Researcher: A leucine on one of the target's strands sits amid the binding site, near a helix and some charged side chains. The target is an antibiotic biosynthesis monooxygenase from Bacillales, and the binder is a nanobody, numbered sequentially along its chain.

Target: MFISQACFEGDKIIEHKIITKLQKTMKETIDVEGLLSTDCWLKENKDRVEYVFVAKWKSKDHFKKWVSREEHVEEHKEMNKQKKQGSQEEVKINKTLRQYELVDLSSL

Starting nanobody: QVQLVESGGALVQPGGSLRLSCAASGFTYIIYVSRWYRQAPGKEREWVAGMLSINNQTSYEDSVKGRFTISRDDARNTVYLQMNSLKPEDTAVYYCNVTAEKQYWGQGTQVTVSS

Co-folded model of the target and the binder:
Amino acid sequence: MFISQACFEGDKIIEHKIITKLQKTMKETIDVEGLLSTDCWLKENKDRVEYVFVAKWKSKDHFKKWVSREEHVEEHKEMNKQKKQGSQEEVKINKTLRQYELVDLSSL
Amino acid sequence: QVQLVESGGALVQPGGSLRLSCAASGFTYIIYVSRWYRQAPGKEREWVAGMLSINNQTSYEDSVKGRFTISRDDARNTVYLQMNSLKPEDTAVYYCNVTAEKQYWGQGTQVTVSS
């Protein structure tokens, strides 16, 4: 089993942008081959939010197949919109991506 | 088109309890955060509690932990704030907020804690 984790952290002012992206991701993960489960956690204080989107996959190959779809290409188009240094970049979403192999604790 | 309506605000004695409700209509989002905020006279609005829609994960401002509980009834599209062990410093207008693709606010409900 393979785990993909995407962390999005930022000011509550831009939380709606994080939620919009997560909403799209949730819709795109309906009935995906090899996707076993998804979950999302939130850590917040008065000013900041940190969302962690977790997906469990049958294998790394299933995850790679999903990531290479045309919808991933659309994410590259969004990144290319960083033509302005302006308000969008000053109120940034901090993104961290992590990947894990699942350890079966009963076999240790 | 999305509307949030708070209710349940009242005058209570210190140590008392109240349950606030926030009824939502016209709302169809899967991922959103429901929050309660409060604003005392002459103060800025402050975050009180939050709940993430997809897993019902909750969070609380430190001064209300153990006393307040946020919860949800999906059948009624209603978010609640159960407030126990109320103190005079809990006196405020309480606002319901929902954040999805944008923020939605209710008009508030007054809570007054006084002997």

Modeller: Every structure and binding effect here is computed, not measured. Each trial mutates the incumbent, the best nanobody so far.

Researcher: In CDR2, S59 hydrogen-bonds to target E44, while CDR3's A100 grazes the helix. Does S59G/A100V tend to improve or spoil binding?

Modeller: It tends to spoil predicted binding. G59 has no steady contact and V100 only skims the helix, so the lost hydrogen bond may matter.

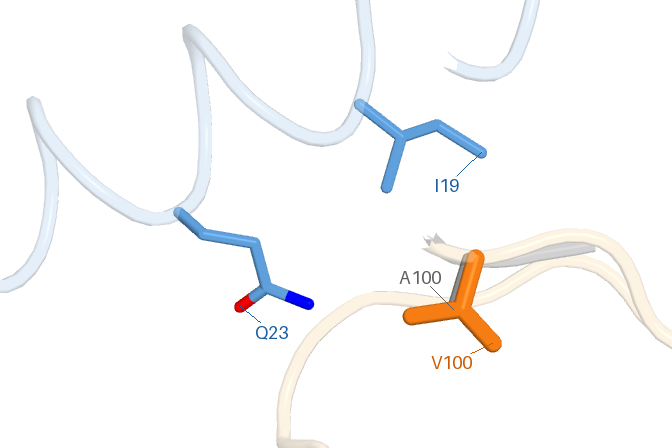
A100V near target I19 and Q23, with the old side chain gray, the new one orange and target residues blue. Each close-up shows one of several predicted models, with close polar atoms joined by dashes; a bond that most other predictions lack is treated as absent in the text.

Researcher: From that same serine and alanine, does S59N/A100G weaken or strengthen binding?

Modeller: It strengthens predicted binding, and both mutations carry forward. N59 hydrogen-bonds to the backbone of target L42 and rests against E44, while G100 stays peripheral. An amide plausibly suits the exposed strand backbone, though neither mutation is tested alone.

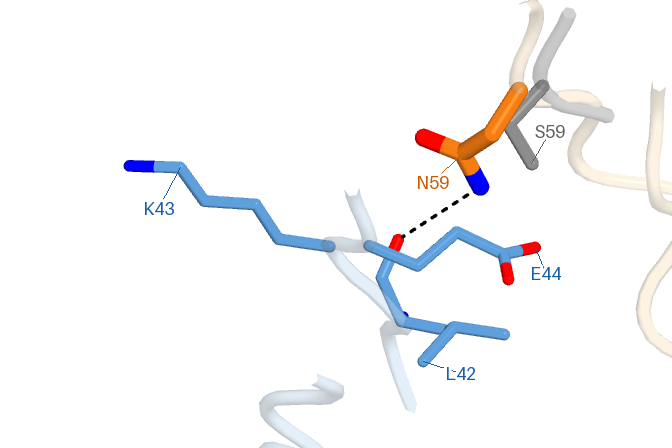
S59N beside target L42, K43 and E44.

Researcher: N59 holds that strand, and CDR3's E101 touches target T20 and hydrogen-bonds to Q23. Is N59D/E101A a gain, a loss or neutral?

Modeller: A predicted loss. Both replacements make only glancing contact. Aspartate lacks the amide's hydrogen-bond donor and may repel target E44, while alanine's side chain cannot hydrogen-bond.

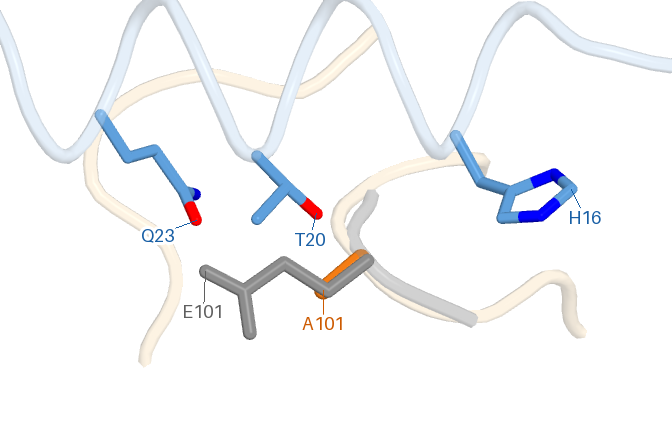
E101A near target H16, T20 and Q23.

Researcher: CDR1's I31 nestles against target I19, L22, Q23 and M26, and CDR2's N55 hydrogen-bonds to target C40's backbone. Is I31Y/N55M stronger or weaker than the incumbent?

Modeller: Far weaker in the prediction, with no reliable binding arrangement. Tyrosine may crowd the helix, and methionine cannot replace the amide's bond.

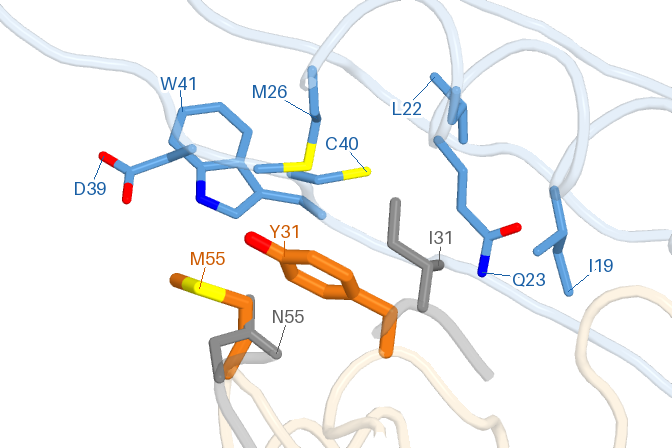
I31Y/N55M with target I19, L22, Q23, M26 and C40.

Researcher: CDR2's L52 leans on target L42, and binder E101 on the helix. Does L52K/E101I hurt binding?

Modeller: Yes, predicted binding suffers badly, and the nanobody cannot be placed with confidence. Putting a charge against a nonpolar patch is one possible cause.

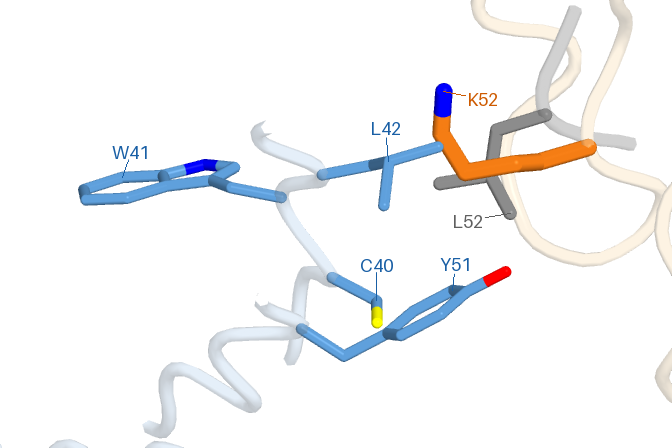
L52K with target C40, W41, L42 and Y51.

Researcher: At those same contacts, does the milder L52I/E101D improve or spoil binding?

Modeller: It spoils modelled binding. I52 touches target L42 and Y51, but D101 loses the bond to target Q23. The shorter acid may fall short, though isoleucine's branching could also contribute.

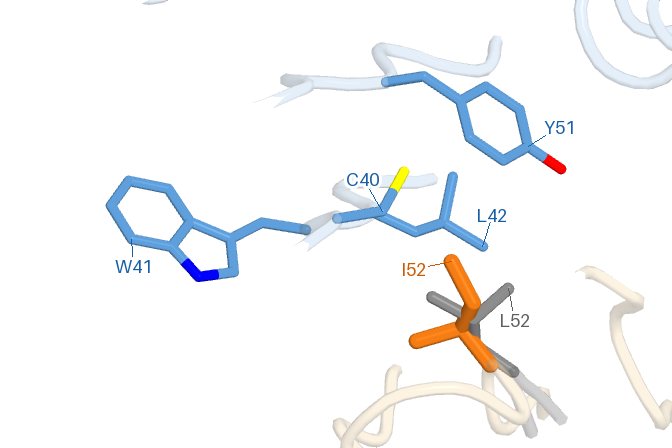
L52I beside target L42 and Y51.

Researcher: CDR2's G50 just brushes target E44, which binder N59 also touches. Does G50I/N59D weaken or strengthen binding?

Modeller: It greatly weakens predicted binding. I50 presses against target L42 and E44, while D59 has no stable contact. Added bulk may compound the loss of the backbone bond.

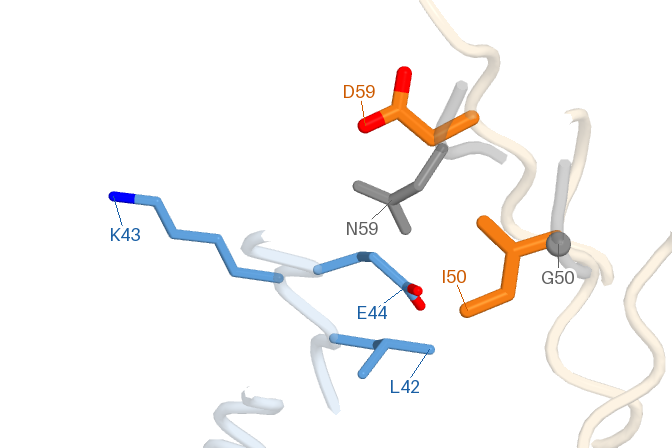
G50I/N59D beside target L42, K43 and E44.

Researcher: Binder N55 bonds to target C40's backbone, and G100 grazes the helix. How would you label N55Y/G100N?

Modeller: A computed loss. Y55 bonds instead to target D39 and T38's backbone, and N100 remains marginal. Binder I31 and E101 loosen their hold on target Q23, which may outweigh the new bonds.

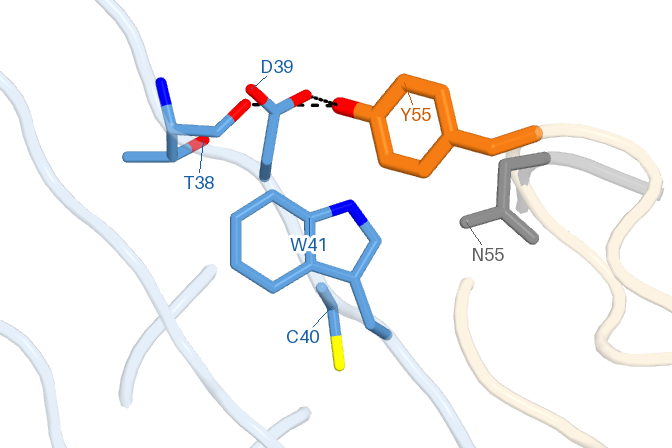
N55Y near target T38, D39 and C40.

Researcher: CDR2's Q57 lies against target L42 and bonds to its backbone, while E101 meets the helix. Is Q57Y/E101W stronger or weaker?

Modeller: Much weaker, as modelled. Y57 touches target W41 and L42 without the backbone bond, and W101 hardly engages. Aromatic bulk seems a poor substitute for these polar contacts.

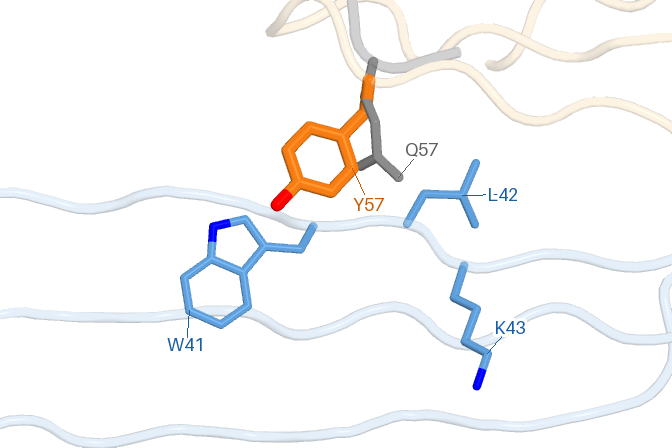
Q57Y beside target W41, L42 and K43.

Researcher: Binder G50 sits near target E44, and L52 against target L42. Does G50S/L52N hurt binding?

Modeller: Yes, severely in the prediction. S50 gains a hydrogen bond to target E44, but N52 scarcely reaches target L42. The new bond probably cannot repay the lost nonpolar contact.

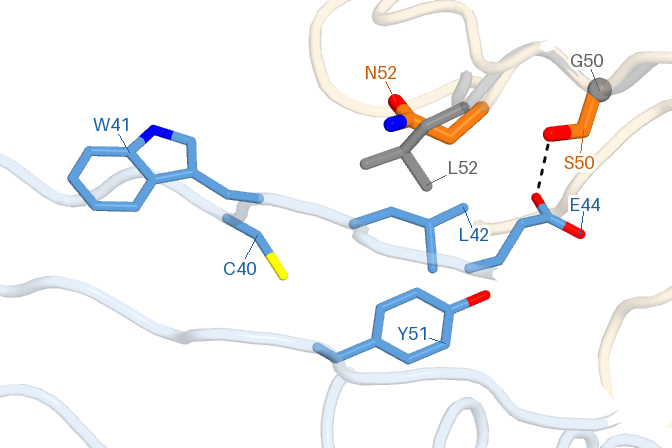
G50S/L52N with target W41, L42 and E44.

Researcher: CDR1's Y29 brushes target Q23, and G100 skims target H16 and I19. Does Y29F/G100A improve or spoil binding?

Modeller: It seems to do neither in the prediction, so the incumbent stays. Neither replacement engages much. Binder E101 loses its bond to target Q23, suggesting that bond is dispensable.

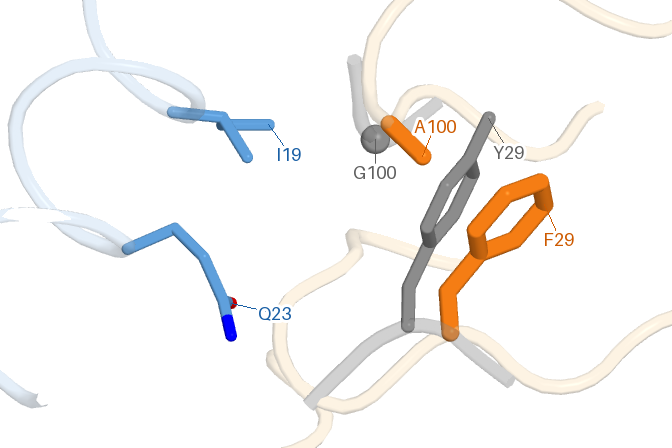
Y29F/G100A near target I19 and Q23.

Researcher: With Y29 at the fringe and Q57 bonded to target L42's backbone, does Y29N/Q57N weaken or strengthen binding?

Modeller: It strengthens computed binding, and both mutations are kept. N29 stays peripheral, while N57 retains the backbone bond and also touches target W41. Binder R35 and framework W47 add contacts with target E44, so the shorter amide may seat the strand more snugly.

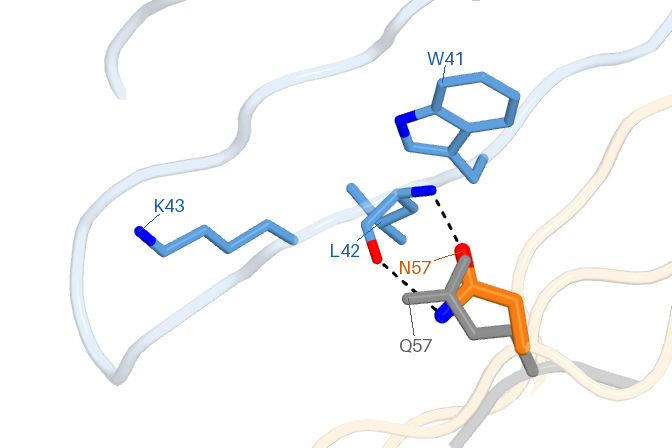
Q57N beside target W41, L42 and K43.

Researcher: N29 grazes target Q23, and L52 now rests on target W41. Is N29S/L52Y a gain, a loss or neutral?

Modeller: A predicted loss. S29 makes no lasting contact, Y52 hydrogen-bonds to target E15, and the nanobody shifts. Binder I31 loses target L22, M26 and its backbone bond to Q23, a likely cost of accommodating the ring.

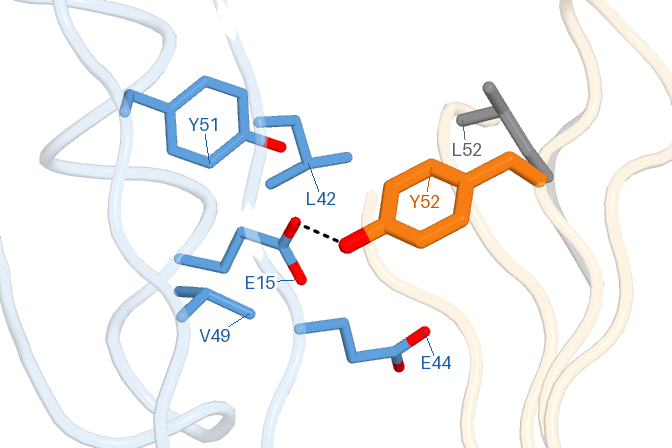
L52Y near target E15 and L42, with the old binder laid onto the new pose.

Researcher: CDR1's I30 bonds through its backbone to target Q23, and L52 still touches target W41. Is I30Q/L52Y stronger or weaker?

Modeller: Weaker, as predicted. Q30 disengages, Y52 again bonds to target E15, and binder I31 loses the same helix contacts. The repeated shift points toward the shared tyrosine.

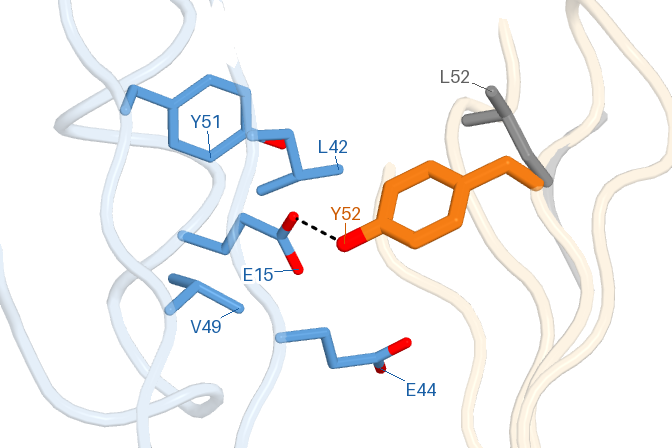
L52Y near target E15, L42 and E44, with the old binder overlaid on the new pose.

Researcher: G50 lightly touches target E44, as CDR3's T99 does target E15 and I19. Does G50E/T99N hurt binding?

Modeller: Yes, modelled binding drops sharply. E50 meets target L42 and N99 bonds to target E15, but target E44 loses its salt bridge to binder R35 and its bond to binder W47. The added acid probably disrupts that network.

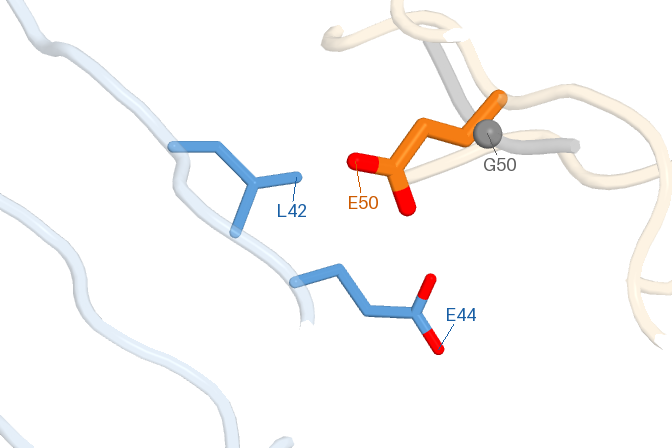
G50E beside target L42 and E44.

Researcher: Binder N29 and T99 both only skim the helix. Does N29W/T99R improve or spoil binding?

Modeller: It improves predicted binding, and both carry forward. W29 lies against target Q23, and R99 against target E15 and I19. Larger side chains may bridge gaps at the rim, and arginine may suit the nearby acid, although it shows no salt bridge.

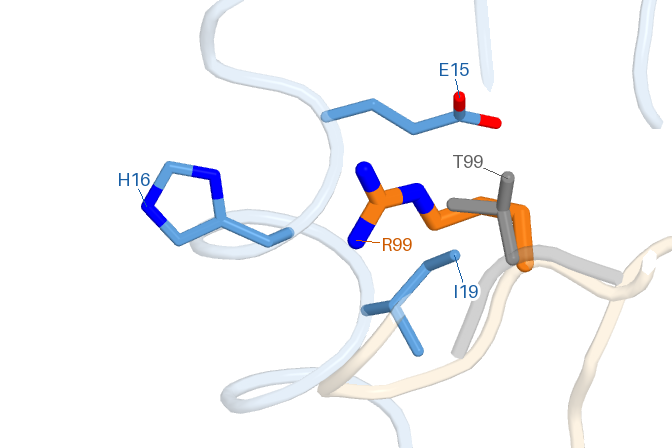
T99R beside target E15, H16 and I19.

Researcher: G50 remains near target E44, and L52 touches target C40 and W41. Does G50K/L52R weaken or strengthen binding?

Modeller: It drastically weakens predicted binding. No dependable pose emerges, so contacts cannot explain it, but long charged chains may not fit here.

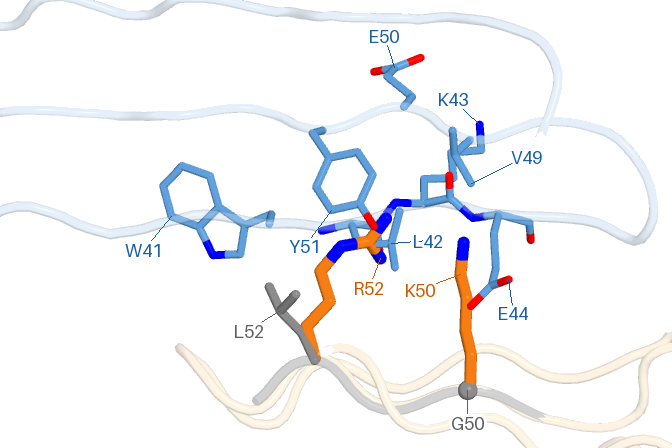
G50K/L52R laid onto the earlier design's pose, near target W41, L42 and E44.

Researcher: Which design is best overall?

Modeller: The one carrying Y29W/Q57N/S59N/T99R/A100G. It is predicted to bind far better than the start, with a confidently modelled interface.

Final nanobody: QVQLVESGGALVQPGGSLRLSCAASGFTWIIYVSRWYRQAPGKEREWVAGMLSINNNTNYEDSVKGRFTISRDDARNTVYLQMNSLKPEDTAVYYCNVRGEKQYWGQGTQVTVSS

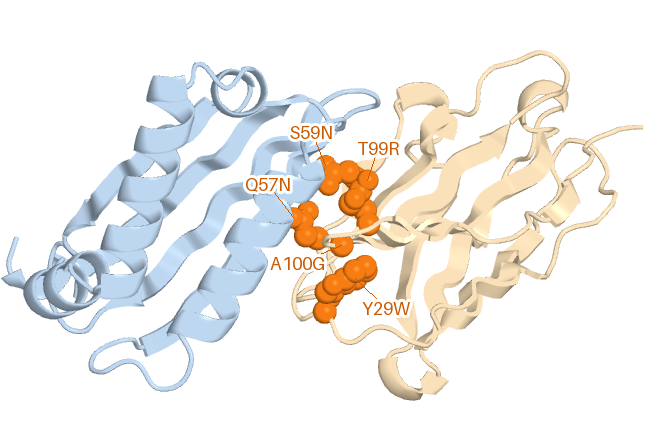
The final complex, with the target pale blue, the binder pale orange and side chains that differ from the start as orange spheres.

Researcher: What does this target want from a binder?

Modeller: Along the target's C40 to E44 strand, the predictions favor asparagines at binder positions 55, 57 and 59 for backbone hydrogen bonds, leucine at 52 for nonpolar contact, and glycine at 50. Binder R35 pairs with target E15 and E44, supported by binder W47. Against the helix they favor isoleucines at 30 and 31, with tryptophan at 29 and arginine at 99.

They disfavor a side chain at 50, charged, polar or aromatic replacements at 52, aspartate at 59, and rings in place of the strand-binding amides. Because mutations come in pairs, each single-position preference remains an inference.